# Substitutions in an antibody Fv against a Priestia DUF4183 domain-containing protein

The target was a DUF4183 domain-containing protein from Priestia: MATTSLLYVTSSDGEKLEYTDSDASPNSETNEILSPSEVSYINLFINGMIQPQSNYTVEKGKLVLNEPLEETTPIVLQFIIIN

The starting Fv, numbered sequentially along each chain, was: VH: QVQLQESGAELVRPGASVKLSCKASGYTFTYYLMNWVKQRPGQGLEWIGNILPYSGKTNYNQKFKDKATLTVDKSSNTAYIQLSSPTSEDSAVYYCTRLEGPDTYWGQGTTLTVSA VL: DIQLTQSPALMSASPGEKVTMTCSASSSVNNIYWYQQKPRSSPKPWIYLTSNLASGVPARFSGSGSGTSYSLTISSMEAEDAATYYCQQRSISSRTFGGGTKLELK

Predicted starting complex, target first:
Amino acid sequence: MATTSLLYVTSSDGEKLEYTDSDASPNSETNEILSPSEVSYINLFINGMIQPQSNYTVEKGKLVLNEPLEETTPIVLQFIIIN
Amino acid sequence: QVQLQESGAELVRPGASVKLSCKASGYTFTYYLMNWVKQRPGQGLEWIGNILPYSGKTNYNQKFKDKATLTVDKSSNTAYIQLSSPTSEDSAVYYCTRLEGPDTYWGQGTTLTVSA
Amino acid sequence: DIQLTQSPALMSASPGEKVTMTCSASSSVNNIYWYQQKPRSSPKPWIYLTSNLASGVPARFSGSGSGTSYSLTISSMEAEDAATYYCQQRSISSRTFGGGTKLELK
Repeated sequence: MATTSLLYVTSSDGEKLEYTDSDASPNSETNEILSPSEVSYINLFINGMIQPQSNYTVEKGKLVLNEPLEETTPIVLQFIIIN
Repeated sequence: QVQLQESGAELVRPGASVKLSCKASGYTFTYYLMNWVKQRPGQGLEWIGNILPYSGKTNYNQKFKDKATLTVDKSSNTAYIQLSSPTSEDSAVYYCTRLEGPDTYWGQGTTLTVSA
Repeated sequence: DIQLTQSPALMSASPGEKVTMTCSASSSVNNIYWYQQKPRSSPKPWIYLTSNLASGVPARFSGSGSGTSYSLTISSMEAEDAATYYCQQRSISSRTFGGGTKLELK
């Protein structure tokens, strides 16, 4: 059983809830936000802390948070694919 | 393109409540904080507060907490500022602005004149 | 609320002079944003995240600082740089502006 992990990495601007493929930092492993239907599951880390799924939504190319974060707060979206 | 279109100039008498508007286009209105800024003639910029249209949650500069009320209408992509009991001190240009990382977007400003 | 104090309130400089203006915060902030405003115009973003130039801003401008002390520097004054400059802090609950520094051409 093989497990693949892909990271989308960005940071908050202090203002917005919406993050798209164009917000990916250069140190991301993927610049595309994958749909929940394309992967086994998704984890969101804000400032290194895993988030309950009720705090955000993910769709193809888009992450939406429920509240703004302080500027420069690290955001990591992890896509897990189990083959 | 992001555009913020503010309502036209207003002339009001002291004590007559006034409501100014800012219509947004070119982005998803509900996902971005909307800020309001006051500038009196020949004076500096004062941040009044902001509102998150997604939830209606507001943050106010303490100085303006009893003066200004921020609201939104999500169906029309419009933000509002209502000023209670205006005095001559409230005569100013009022800007709506979306503050985002490297870029900001400003409305053209609405001039409010409170005649004595 | 975090208060920002800009110094000097008014200054002048001749073409070619180095210009430095400061922004002091009442408590530590993460970053300072700078705006340029000319008469009858809305403010323009000038420097973001303390040291990064906004699009179209000439390379003679720079920003620096940390904690409670920040500055904007023009390495060589040009006539078009005459304007009022505002600093701003952005915490999650507030967006305070400084009182401004008016820079005039001598």

All structures and effects on binding described here were computed, and none was measured.

## VH Tyr32→Phe + VL Arg95→Lys

Predicted affinity decreased sharply with these two conservative substitutions. In the starting design, the first parent, VH Tyr32 lay against target Lys16 and hydrogen-bonded to target Glu18. VL Arg95 bonded to the target's Gly14 backbone and formed a salt bridge with its Glu15. The variant could not be placed reliably, so losing either the hydroxyl or the guanidinium might have been responsible.

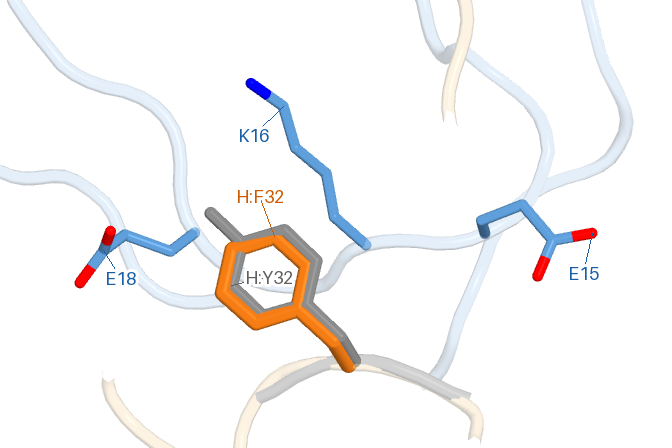
VH Tyr32→Phe, with the old side chain gray, the new one orange, and target Glu15, Lys16 and Glu18 blue. Dashes in these pictures mark polar contacts in a single prediction; the description keeps to bonds found in a majority of the models.

## VH Thr30→Ile + VH Leu33→Tyr

This variant far outperformed the parent in silico and replaced it. VH Tyr33 kept leucine's packing against target Glu15 and Pro68 and added a backbone-to-backbone hydrogen bond with that glutamate, while VH Tyr32 gained packing against target Glu18. VH Thr30 had only grazed target Leu17, and isoleucine made no lasting contact. The pair may have seated CDR-H1 better, though neither substitution was tested alone.

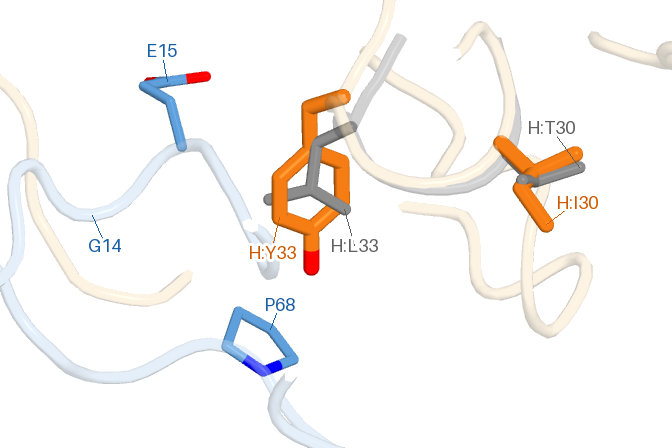
VH Leu33→Tyr + VH Thr30→Ile, with target Gly14, Glu15 and Pro68.

## VH Tyr31→Asp + VL Arg95→Tyr

The modelled interaction became much weaker, with no dependable binding geometry. VH Tyr31 had covered target Leu17, Glu18 and Val64, sharing a backbone hydrogen bond with the leucine. Aspartate would shrink that surface and bring negative charge near target Glu18, while tyrosine at VL 95 could not reproduce the salt bridge to target Glu15.

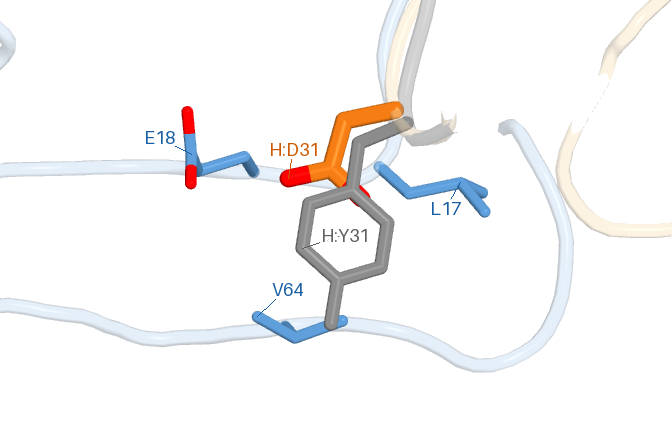
VH Tyr31→Asp laid onto the parent's pose, with target Leu17, Glu18 and Val64.

## VH Leu99→Tyr + VH Glu100→Val

This pair was predicted to be tolerated, without gain, and was not kept. VH Tyr99 rested against target Glu15 as leucine had. VH Glu100 had sat near the like charge of target Asp13 while salt-bridging target Lys16; valine scarcely reached either, perhaps cancelling a repulsion and an attraction together. VL Asn31 also lost its hydrogen bond to target Glu71.

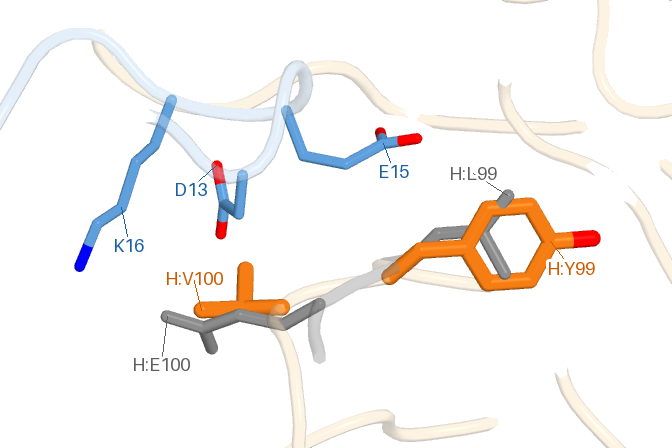
VH Glu100→Val + VH Leu99→Tyr, with target Asp13, Glu15 and Lys16.

## VH Leu99→His + VL Asn31→Lys

A large decrease in predicted affinity followed. VH His99 still packed against target Glu15, but VL Lys31 only brushed target Glu71, to which asparagine had hydrogen-bonded. A complementary charge thus produced no salt bridge. CDR-H3 contacts also shifted: VH Glu100 approached target Asp23 instead of Asp13, and the VH Gly101 backbone bonded to the latter.

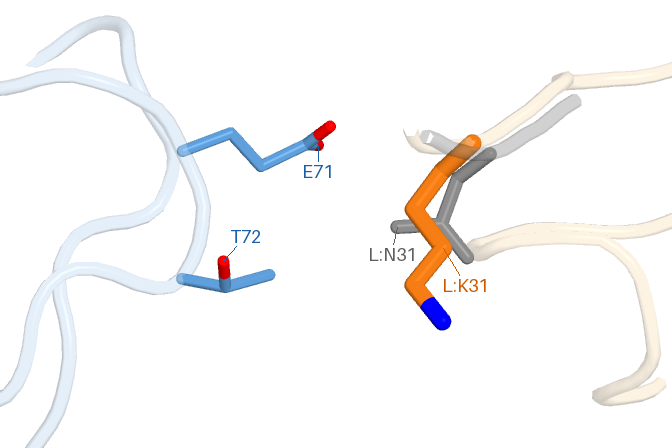
VL Asn31→Lys, with target Glu71 and Thr72.

## VH Thr28→Asn + VH Leu99→Phe

Predicted affinity was essentially unchanged, and the parent stayed. VH Thr28 had hydrogen-bonded to target Glu18, whereas asparagine merely skimmed that residue and target Lys62. VH Phe99 preserved the packing against target Glu15. Either both changes mattered little or they offset each other.

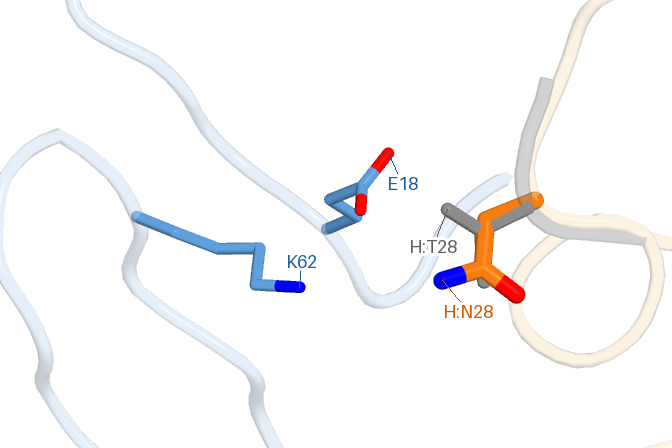
VH Thr28→Asn, with target Glu18 and Lys62.

## VH Thr28→Ile + VL Arg95→Ser

These substitutions were predicted to be severely damaging, and no convincing complex emerged. Isoleucine could not supply VH Thr28's hydrogen bond to target Glu18, but the preceding variant had lost that bond without net cost. The likelier cause was VL Ser95, short and uncharged where arginine had engaged target Gly14 and Glu15.

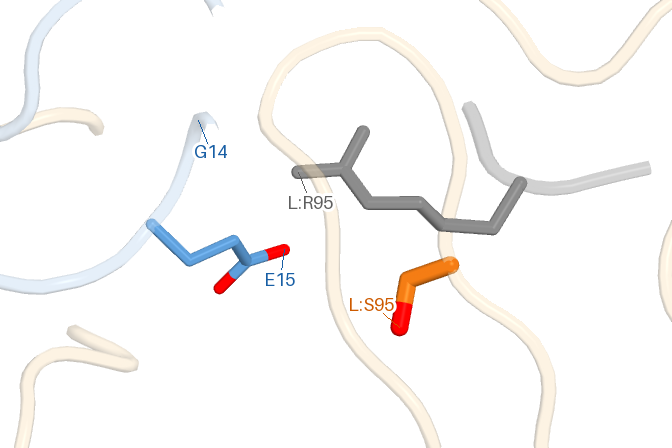
VL Arg95→Ser, with target Gly14 and Glu15.

## VH Tyr32→Leu + VL Arg90→Tyr

The variant underperformed badly in silico, leaving its position on the target uncertain. Leucine lacked the ring and hydroxyl with which VH Tyr32 had packed against target Lys16 and Glu18 and bonded to the latter. VL Arg90 had made only glancing contact with target Glu15 and Glu71, though its charge may have suited them. The two effects could not be separated.

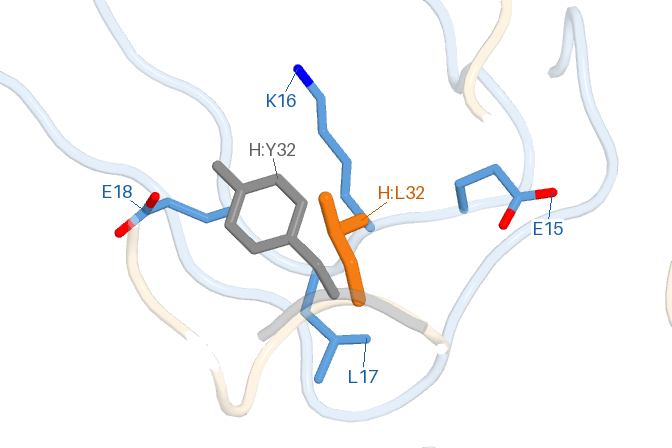
VH Tyr32→Leu laid onto the parent's pose, with target Glu15, Lys16, Leu17 and Glu18.

## VL Asn31→Val

This single substitution weakened the modelled interaction. Valine, with no side-chain donor, reduced the hydrogen bond with target Glu71 to a marginal contact, and VH Glu100 came near the like-charged target Asp23. As with lysine earlier, the result suggested that a short, polar side chain fitted best here.

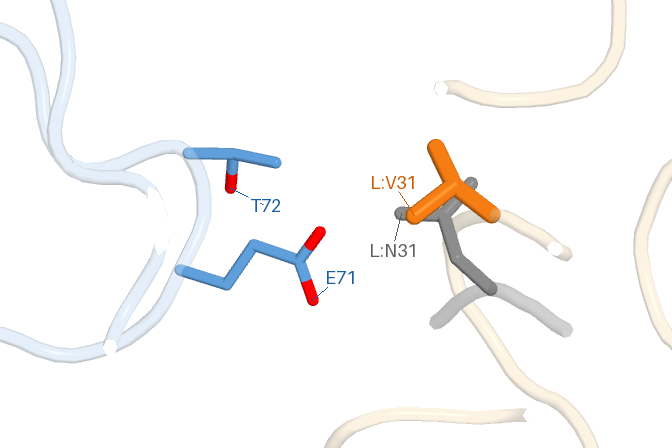
VL Asn31→Val, with target Glu71 and Thr72.

## VH Tyr33→Met + VH Tyr54→Lys

In silico this variant roughly matched the parent, which was retained. VH Met33 still packed against target Glu15 and Pro68, although the backbone hydrogen bond disappeared. VH Lys54 took over tyrosine's contact with target Leu17. Long, flexible side chains apparently could stand in for both rings.

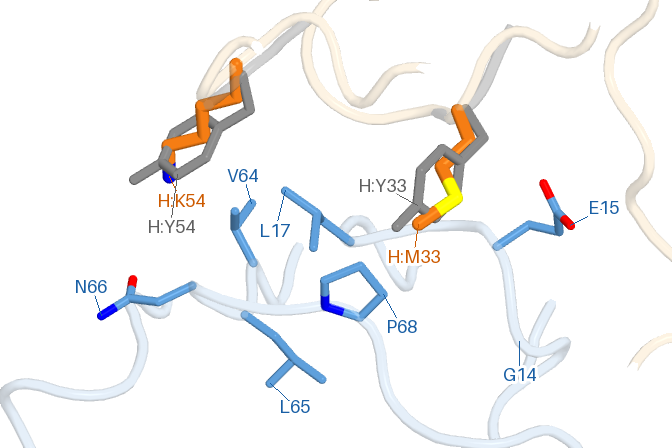
VH Tyr33→Met + VH Tyr54→Lys, with target residues including Glu15, Leu17 and Pro68.

## VL Arg90→Gln

Predicted affinity fell steeply. The contacts did not explain this: arginine had hardly touched target Glu15 and Glu71, whereas glutamine bonded to the target's Asp13 backbone, and VL Ile92 gained contacts with target Pro68 and Glu70. One plausible reading was that positive charge near this acidic surface mattered more than the added contacts.

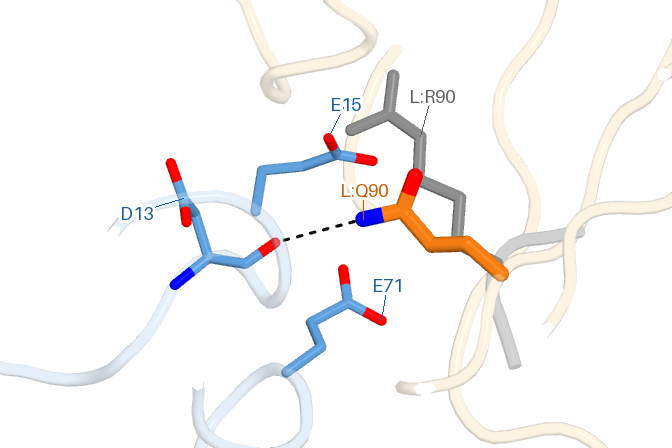
VL Arg90→Gln, with target Asp13, Glu15 and Glu71.

## VH Gly101→Ser

Serine was predicted to be advantageous and was carried forward. Glycine had barely reached target Asp13, while VH Ser101 hydrogen-bonded to it through its own backbone. Being less flexible than glycine, serine may have steadied CDR-H3 in a suitable conformation.

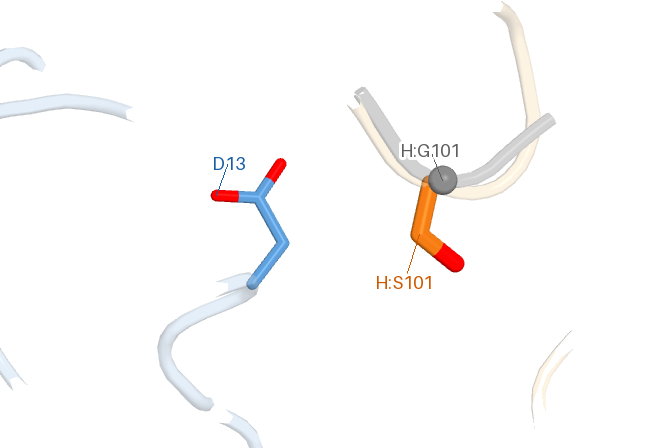
VH Gly101→Ser, with target Asp13.

## VH Leu99→Val + VL Tyr33→Phe

Against the new parent, the modelled interaction was far weaker. VL Phe33 still lay against target Glu71 but lacked the hydroxyl that had bonded to it. VH Val99 packed against target Glu15, which leucine now only grazed, and VH Glu100 neighboured target Asp23 instead of Asp13. The missing hydroxyl seemed the likelier cause, but was not tested alone.

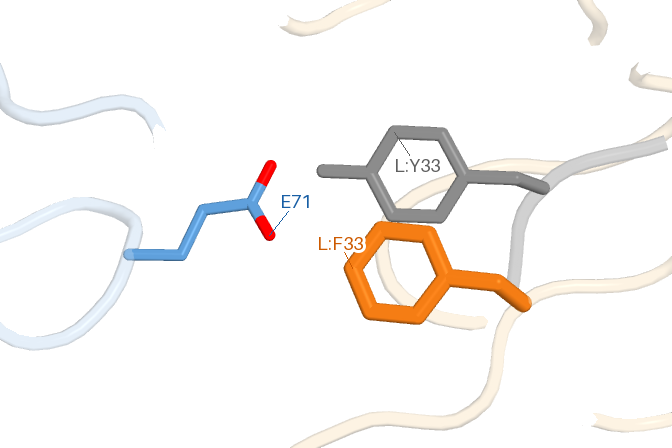
VL Tyr33→Phe, with target Glu71.

## VH Leu99→Phe + VL Ser94→Thr

Predicted affinity increased, and this variant became the parent. VH Phe99 restored packing against target Glu15, while neither residue at VL 94 made a persistent contact. Elsewhere, VH Tyr54 gained packing against target Asn66, VL Asn30 met target Thr72, and VH Glu100 regained its salt bridge with target Lys16, although VL Ile92 lost packing against target Glu70. Phenylalanine had earlier appeared in a neutral pair, so any benefit from it may have depended on context.

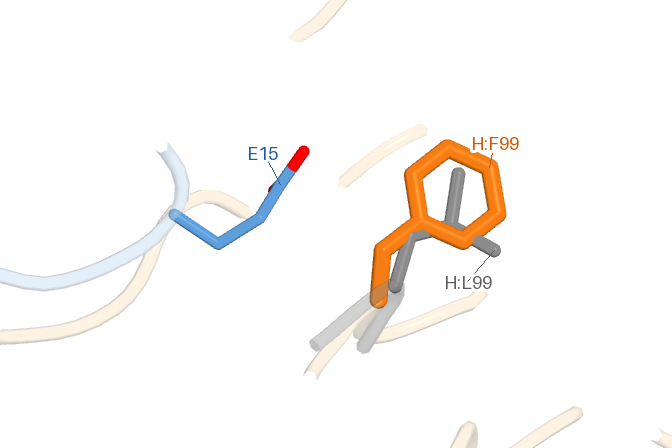
VH Leu99→Phe, with target Glu15.

## VH Tyr32→Phe + VH Tyr33→Lys

The pair underperformed the parent in silico. VH Phe32 kept its packing against target Lys16 and Glu18 but lost the hydrogen bond to the latter. VH Lys33 retained tyrosine's contacts and added a bond to the target's Gly14 backbone. That pointed toward the lost hydroxyl at VH 32, though partly burying a lysine could also have been costly.

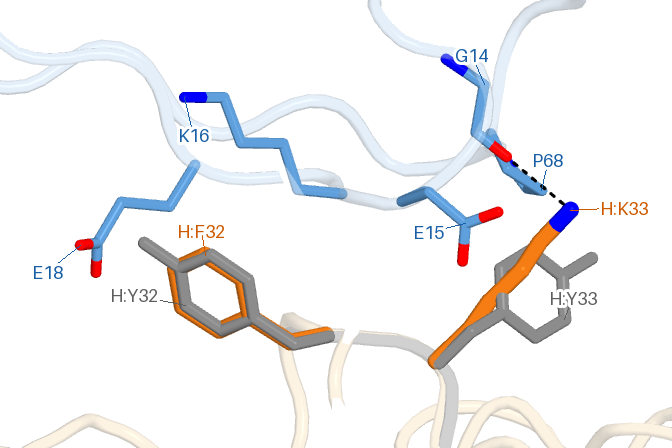
VH Tyr33→Lys + VH Tyr32→Phe, with target Gly14, Glu15, Lys16, Glu18 and Pro68.

## VH Tyr31→Pro + VH Phe99→Tyr

This combination was predicted to be highly damaging and gave no trustworthy pose. Proline removed the aromatic ring that covered target Leu17, Glu18 and Val64, and may have distorted the backbone pairing with that leucine. Tyrosine at VH 99, beside target Glu15, had been tolerated in an earlier pair, making proline the stronger suspect.

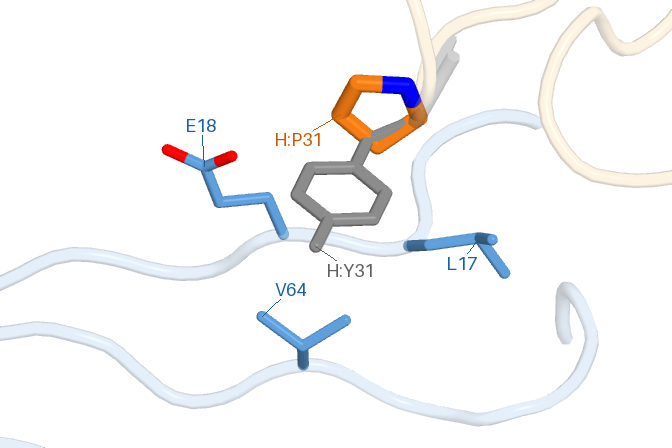
VH Tyr31→Pro, with target Leu17, Glu18 and Val64.

## VH Thr30→Ile + VH Leu33→Tyr + VH Leu99→Phe + VH Gly101→Ser + VL Ser94→Thr

The best design carried these five substitutions, had a confidently predicted interface and far outperformed the starting Fv in silico.

Its sequence was: VH: QVQLQESGAELVRPGASVKLSCKASGYTFIYYYMNWVKQRPGQGLEWIGNILPYSGKTNYNQKFKDKATLTVDKSSNTAYIQLSSPTSEDSAVYYCTRFESPDTYWGQGTTLTVSA VL: DIQLTQSPALMSASPGEKVTMTCSASSSVNNIYWYQQKPRSSPKPWIYLTSNLASGVPARFSGSGSGTSYSLTISSMEAEDAATYYCQQRSISTRTFGGGTKLELK

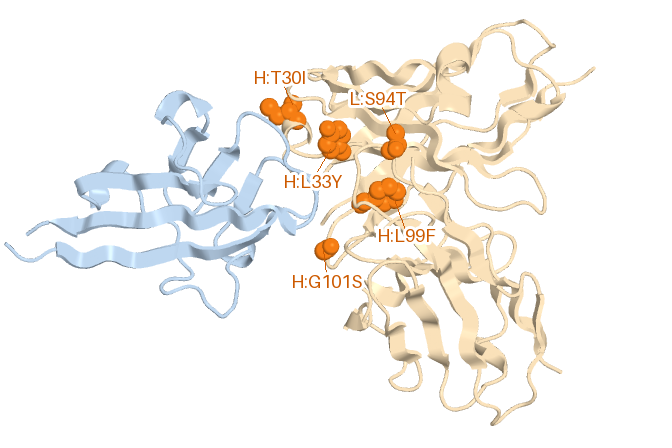
The final complex, with the target pale blue, the Fv pale orange and the substituted side chains as orange spheres.

The predictions favored a CDR-H1 that paired its backbone with target Glu15 and Leu17, with tyrosines at VH 31 and VH 32 and a sizeable packing residue, tyrosine or methionine, at VH 33. In CDR-H3 they favored serine at VH 101 and accommodated phenylalanine at VH 99.

Around target Glu15 and Glu71, they favored positive charge from VL Arg90 and VL Arg95, with hydrogen bonds from VL Asn31 and VL Tyr33. Every variant that replaced one of these four, VH Tyr31 or VH Tyr32 lost predicted affinity, although only VL 31 and VL 90 were changed alone. The changes to avoid were those that stripped donors or positive charge from these positions or disturbed VH 31, even when they looked conservative.